# Side chains at the interface of a minibinder and a VanZ-like protein

The target is a VanZ-like family protein from Paenibacillaceae.

Target sequence: MNQTNRRRILRFVPAAVWMAVIFGFSSRTGDEMNTMLPFFQKFLPNMASFDWGHFLAYFLLAAALDYGIGAKGDRILYKLMIIIACGVYGVTDEFHQSFVGGRMTDPMDIRNDMIGAAIWVILVSFPILKKRWRKVAP

Starting binder sequence: DFFFNFFAFFFAGGKQIQFLQAAQKARKKIRGAKSPRRAYRLLARRLLRFRRRKGYTSTRSIRIYVRRYVLRRYGSF

In silico complex, binder last:
């Protein structure tokens, strides 16, 4: 790796930040989240019927990893690496959550993490979206 | 901080929200427990039953939750 490519490592800062944010969310205990329960019961009662949080969080992580990788992310090998990286991080996040009181843990969350990442990867495989995305993430 | 807890709750997912609702109801039903051991036993039983009905969840996470609740309410075991 030459010196001009060291700025490419800095492109992974958004992914690192989002990973830290996910860790912070996963560190919230059931009691801490319970303070928000009345608000969601009153204004957003339908949220209890969906398990979409891991899908969205890991969709965004996949996007951040793709940004870090750049144009090489158009190659199928790197798309698979993004999905696997999200799955691995999901395993560590799930393990961490098992030590946080009042958090609902479920091995199926890792599947949802990887599906969320796969949705991102599939979306940017379409030519129009690939072109627009690579203008932001060359 | 309001936004951090809001988004932590938002990303927690439906199963987590259902667990919090079940825990709230269970805590109300055991308010009459006279001792920390009875409160622990009753609350843990109800939340482990919820775990069984709704699918897998870590028994460790539930035990930590129940221990902290009992310690806060009774001061000690």
């Amino acid at each position: 790796m030459n010196q001009t490519n060291r700025r490419r490592i800095l492109r992974f800062v958004p992914a690192a930040v989002w990973m830290a944010v996910i860790f912070g969310f996963s560190s919230r205990t059931g009691d801490e989240m319970n303070t928000m329960l009345p608000f969601f019961q009153k204004f957003l009662p339908n949220m209890a019927s969906f398990d979409w949080g891991h899908f969205l969080a890991y969709f965004l992580l996949a996007a951040a990893l793709d940004y870090g990788i750049g144009a090489k992310g158009d190659r199928i090998l790197y798309k698979l690496m993004i999905i696997i990286a999200c799955g691995v991080y999901g395993v560590t996040d799930e393990f961490h959550q098992s030590f946080v009181g009042g958090r609902m843990t479920d091995p199926m969350d890792i599947r949802n993490d990887m599906i969320g990442a796969a949705i991102w990867v599939i979306l940017v495989s379409f030519p129009i979206l690939k072109k627009r995305w690579r203008k932001v993430a060359p | 901080d309001f936004f951090f807890n809001f988004f932590a709750f938002f990303f927690a997912g439906g199963k987590q929200i259902q667990f919090l609702q079940a825990a709230q109801k269970a805590r109300k039903k055991i308010r009459g427990a006279k001792s920390p051991r009875r409160a622990y036993r009753l609350l843990a039983r109800r939340l482990l039953r919820f775990r069984r009905r709704k699918g897998y969840t870590s028994t460790r996470s539930i035990r930590i939750y129940v221990r902290r609740y009992v310690l806060r309410r009774y001061g000690s075991f």

Every structure and every change in binding described here is a prediction, not a measurement.

## The binder's first two helices

Is Lys15Leu a gain-of-affinity swap? In helix 2, the binder's Lys15 forms a salt bridge with target Asp106 and rests against Asp51, which its backbone also hydrogen-bonds.

No, predicted affinity falls sharply, and no reliable bound arrangement emerges. This acidic patch probably favors a positive charge, which leucine lacks.

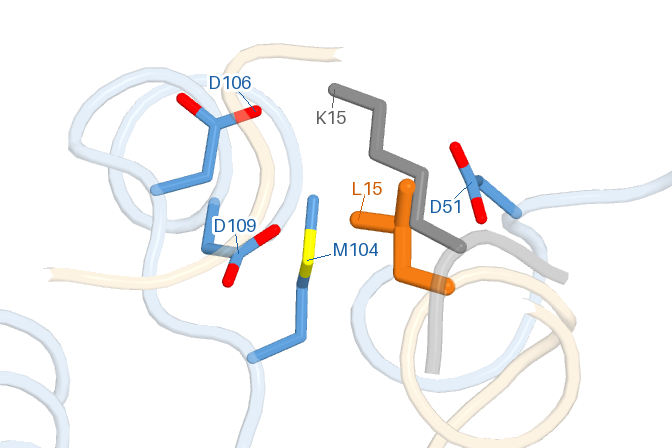
Lys15Leu overlaid on the earlier pose, with the old side chain gray, the new one orange, and target Asp51, Asp106 and Asp109 blue. Throughout, dashed lines are the polar contacts of just the one model drawn; the text counts only contacts that most of the models share.

Do Phe4Glu and Phe7Asp together help or harm binding? Both helix 1 rings lie against target Phe25, and the first also meets target Gly24 and Arg28.

They harm predicted binding badly, leaving the binder's placement uncertain. Charged groups are likely poor covers for an aromatic surface, though neither swap is tested alone.

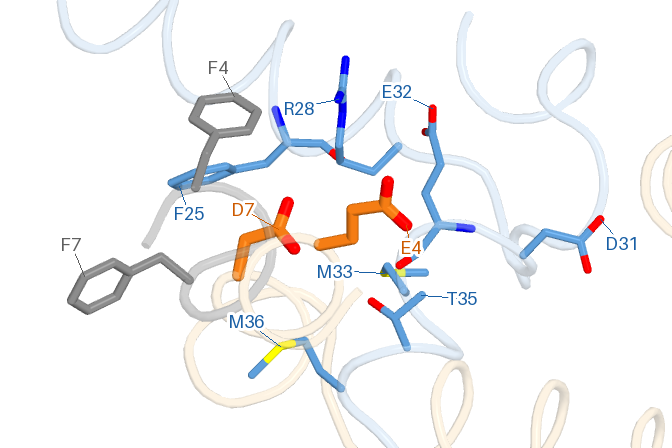
Phe4Glu and Phe7Asp overlaid on the earlier pose, near target Phe25 and Arg28.

Does Gln21Leu, at a helix 2 position touching target Leu37, make the binder stick better?

No, modelled binding is far worse, with no dependable pose, so the starting design stays ahead. Leucine would seem to suit a nonpolar neighbor, and the contacts do not explain the loss.

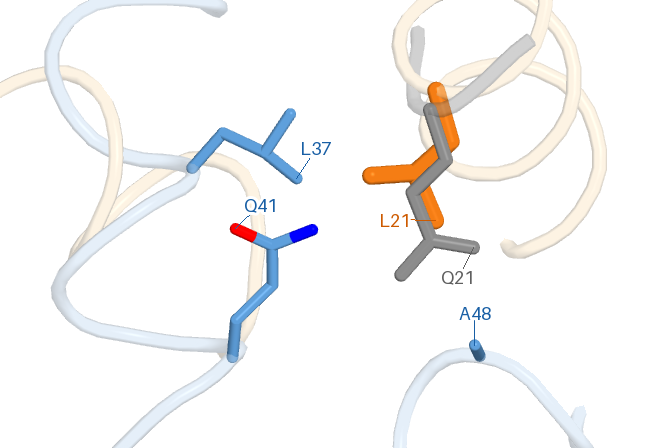
Gln21Leu overlaid on the earlier pose, near target Leu37, Gln41 and Ala48.

Would skipping Arg27Lys mean missing a better binder? The helix 2 arginine only grazes target Asp31 and Asn34.

Yes, predicted binding improves, making this the best design so far. The lysine just brushes target Asn34, while binder Tyr65 gains a hydrogen bond to that residue and binder Thr57 gains one from its backbone to target Thr105. The benefit may be indirect.

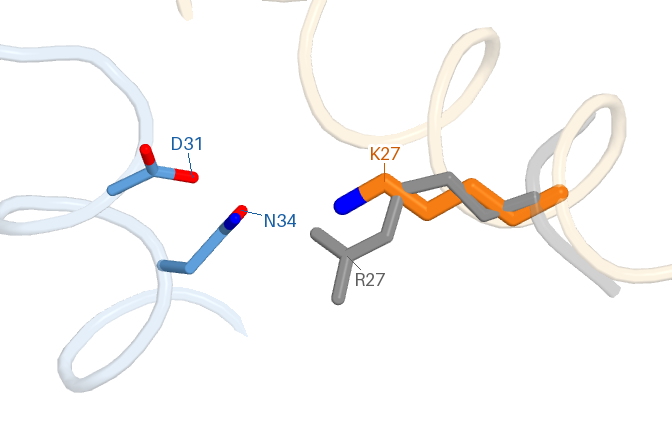
Arg27Lys beside target Asp31 and Asn34.

Do Lys15Pro and Tyr65Trp raise affinity? Binder Lys15 now pairs with target Asp109, touches Met104 and Asp106, and keeps its backbone bond to Asp51. Binder Tyr65, in helix 4, meets target Gly30, Asp31, Gly101 and Gly102 besides bonding to Asn34.

No, computed affinity drops steeply, and the pose is unreliable. Proline lacks both the charge and a backbone NH, and tryptophan may crowd its site, but this round cannot separate the effects.

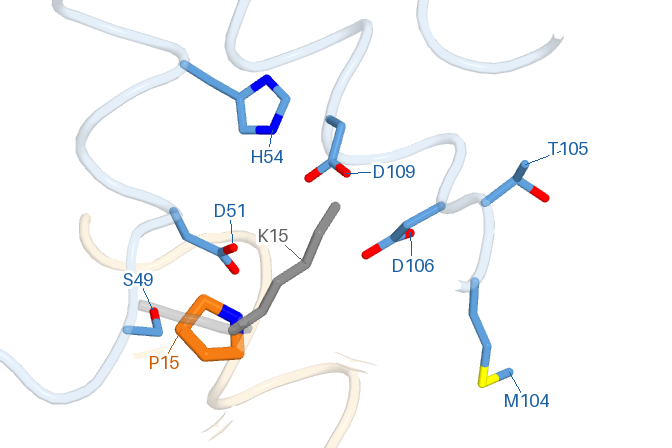
Lys15Pro among target Asp51, Met104, Asp106 and Asp109.

Does Lys15Glu help or harm, given the same lysine's contacts with target Asp51, Met104, Asp106 and Asp109?

It greatly harms predicted binding and yields no convincing complex. The aspartates probably repel glutamate, and the missing positive charge is common to all three replacements.

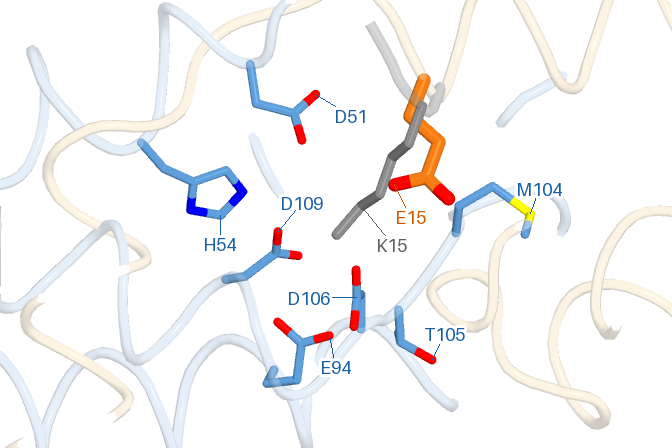
Lys15Glu overlaid on the earlier pose, near target Asp51, Asp106 and Asp109.

Does the binder hold on better with Ala12Asp and Gln21Leu? Its helix 1 alanine lightly touches target Met33 and Arg103, while the glutamine meets target Leu37.

No, it is predicted to bind far worse, with no trustworthy placement. Gln21Leu already causes a large loss alone, so the aspartate's share is unknown.

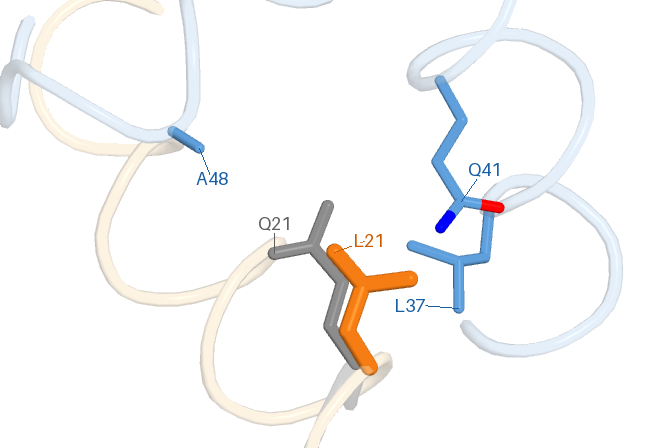
Gln21Leu from this pair, overlaid on the earlier pose beside target Leu37 and Gln41.

## The surfaces around target Phe40 and Tyr58

Would passing over Ile17Met forfeit a better binder? This helix 2 isoleucine sits against target Met47 and Ala48.

Yes, modelled binding improves, and Met17 joins Lys27 in the best design so far. It keeps both contacts and adds target Phe40, Gln41 and Pro45. Reach may contribute, but so may losing isoleucine's branch next to the backbone, a shape that fits helices less easily.

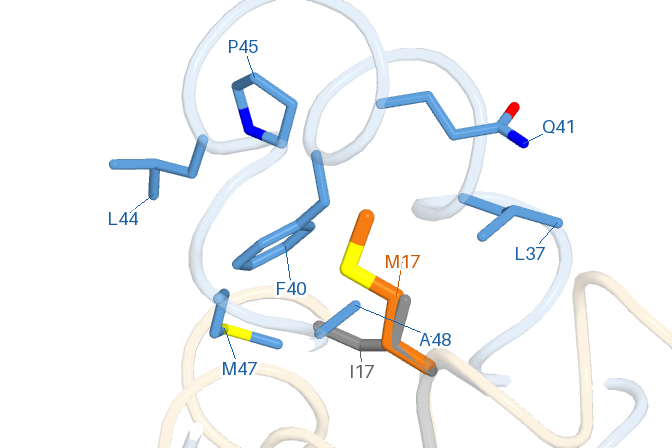
Ile17Met beside target Phe40, Gln41, Pro45, Met47 and Ala48.

Do Phe11Tyr and Gln24Asn bring a gain in affinity? The helix 1 phenylalanine contacts target Trp18, Phe25, Gly53, Leu56 and Ala57, and the helix 2 glutamine skims target Leu37 and Gln41.

Yes, predicted affinity rises, and both swaps carry forward. Binder Tyr11 nestles among target Ile22, Phe25, His54, Ala57 and Tyr58, hydrogen-bonding to Tyr58 and Asp93. Binder Asn24 hydrogen-bonds to target Asn34. These new polar partnerships plausibly help, though neither swap can claim the gain alone.

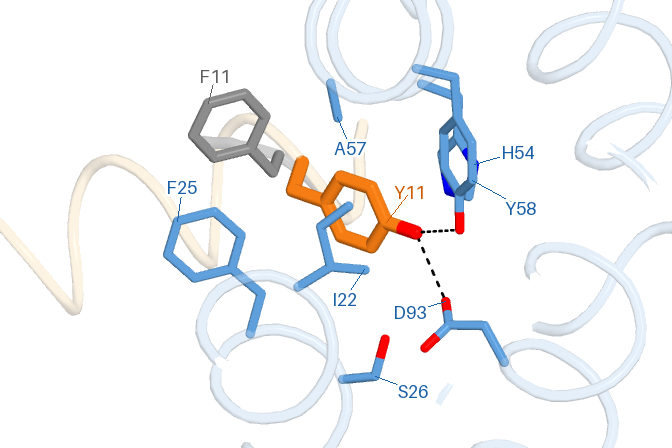
Phe11Tyr among target Phe25, His54, Tyr58 and Asp93.

Do the reversals Met17Ile and Asn24Gln help or harm? The methionine currently touches target Phe40, Gln41, Met47 and Ala48, and the asparagine bonds to target Asn34.

They harm computed binding and are not kept. Isoleucine retains only target Met47 and Ala48, and glutamine loses the hydrogen bond. Either change could contribute.

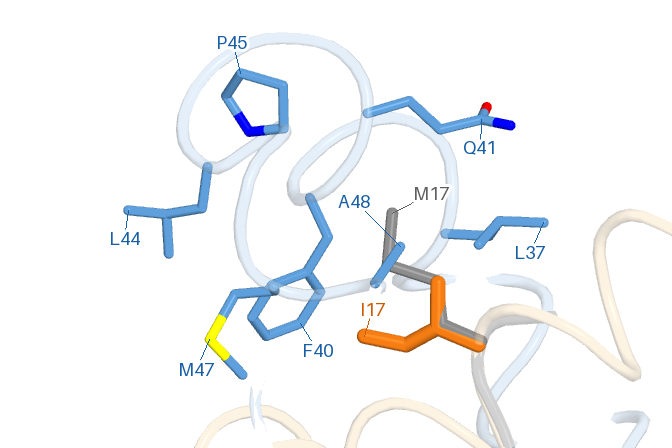
Met17Ile beside target Phe40, Gln41, Met47 and Ala48.

Does Phe9Arg tighten binding? This helix 1 ring lies among target Met33, Met36, Leu37, Phe40 and Met47.

No, predicted binding becomes much weaker. Of those partners arginine keeps only Phe40, while adding a hydrogen bond to the backbone of target Ala48. That probably cannot repay the loss of a ring from such a greasy site.

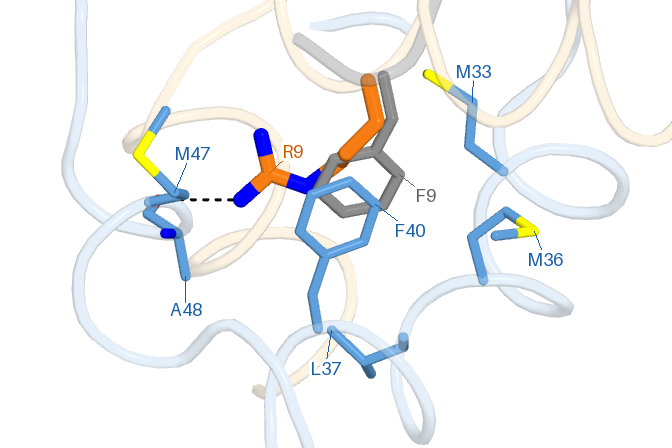
Phe9Arg among target Met33, Leu37, Phe40 and Ala48.

## The binder's loop, helix 4 and helix 2

Would leaving out Thr57Tyr and Ile64Phe mean missing an improvement? The loop threonine hydrogen-bonds to target Thr105 through both backbone and side chain, and touches Pro107. The helix 4 isoleucine rests on target Phe99 and Gly101.

No, modelled binding declines. Tyrosine keeps the backbone bonds and the proline contact but loses the side-chain bonds, while phenylalanine loses target Gly101. Either ring may be too bulky for its position.

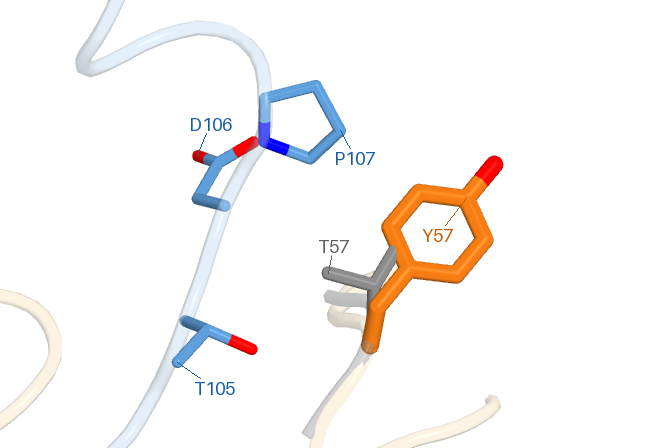
Thr57Tyr beside target Thr105, Asp106 and Pro107.

Is Met17Leu a gain-of-affinity swap, where methionine spans target Phe40, Gln41, Met47 and Ala48?

No, predicted affinity is about unchanged, and methionine stays. Leucine leans on target Leu37 instead, so methionine's particular contacts appear dispensable. This points to branching near the backbone as isoleucine's likelier drawback.

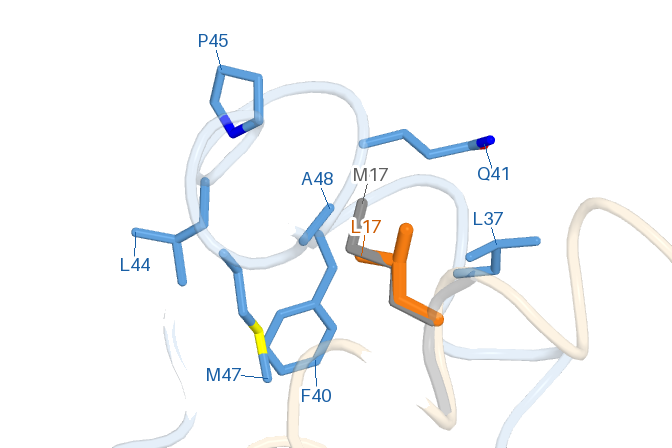
Met17Leu near target Leu37, Phe40 and Met47.

Does Leu20Phe help or harm? The helix 2 leucine fits against target Gly30, Met33, Asn34 and Leu37.

It harms predicted binding. The ring touches the same residues, so the contacts offer no clear cause, though its larger, flatter shape may fit less comfortably.

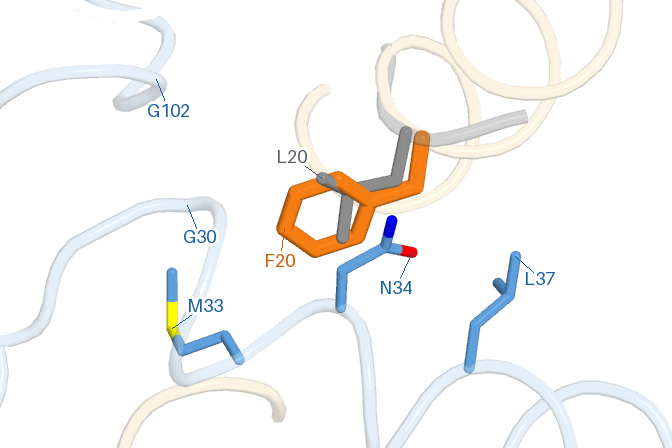
Leu20Phe against target Gly30, Met33, Asn34 and Leu37.

Does Arg68Lys make the binder stick better? This helix 4 arginine scarcely reaches target Asp31.

No, computed binding stays roughly level, and arginine remains. Lysine makes the same glancing contact with the same charge, which likely explains the tie.

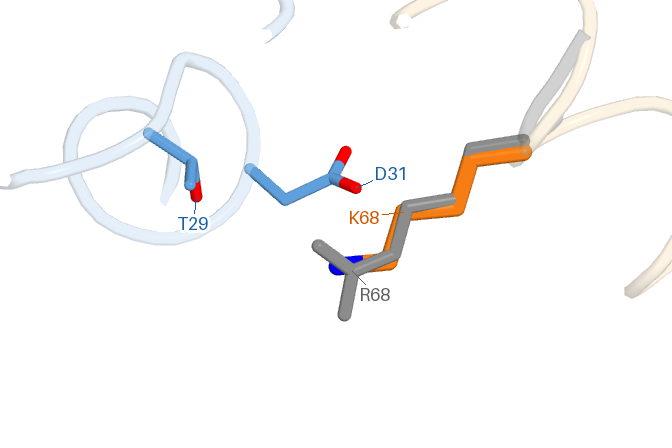
Arg68Lys near target Thr29 and Asp31.

Would dropping Ser61Asp sacrifice a better binder? This helix 4 serine hydrogen-bonds to the target's backbone at Ser98, Val100, Gly102 and Arg103.

No, predicted binding declines steeply. Aspartate loses that network and only brushes target Ser98, Arg103 and Thr105, while binder Thr57 also loses bonds to target Thr105. A larger, charged side chain that cannot donate hydrogen bonds probably unsettles this snug junction.

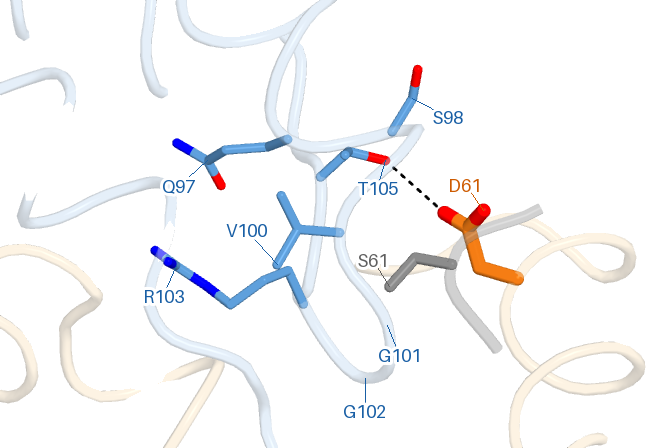
Ser61Asp beside target Ser98, Gly102, Arg103 and Thr105.

Does Met17Phe increase affinity by putting a ring where methionine meets target Phe40, Gln41, Met47 and Ala48?

No, modelled affinity is about the same, so methionine is retained. Phenylalanine keeps those partners and adds target Leu37. The site seems to accept several nonpolar shapes without rewarding extra contact.

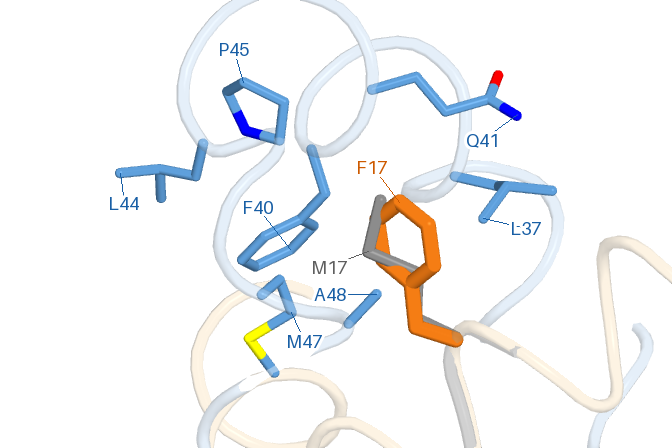
Met17Phe among target Leu37, Phe40, Gln41, Met47 and Ala48.

## The whole interface

The best design overall carries Phe11Tyr, Ile17Met, Gln24Asn and Arg27Lys. It is predicted to bind far better than the starting design, and its interface is modelled with confidence.

Final binder sequence: DFFFNFFAFFYAGGKQMQFLQAANKAKKKIRGAKSPRRAYRLLARRLLRFRRRKGYTSTRSIRIYVRRYVLRRYGSF

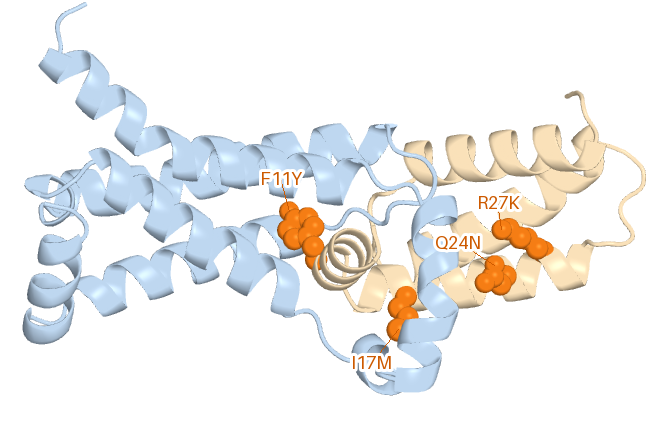
The final complex, with the target pale blue, the binder pale orange and the side chains changed from the start as orange spheres.

The predictions favor an aromatic face on binder helix 1, with Phe4 and Phe7 covering target Phe25 and binder Phe9 filling the nonpolar site around target Phe40. Binder Tyr11 and Asn24, introduced together, add hydrogen bonds. In helix 2, the favored choices are a positive Lys15 for the target's aspartates, methionine, leucine or phenylalanine at 17, leucine at 20, glutamine at 21 and lysine at 27. Against the target's Ser98 to Thr105 stretch, small hydroxyl-bearing residues fare best, clearly so for binder Ser61 and less certainly for Thr57.

The same predictions argue against putting charges in place of the helix 1 rings, removing the charge at binder position 15, or using isoleucine at 17, phenylalanine at 20, leucine at 21, aspartate at 61, or rings at 57 and 64 together.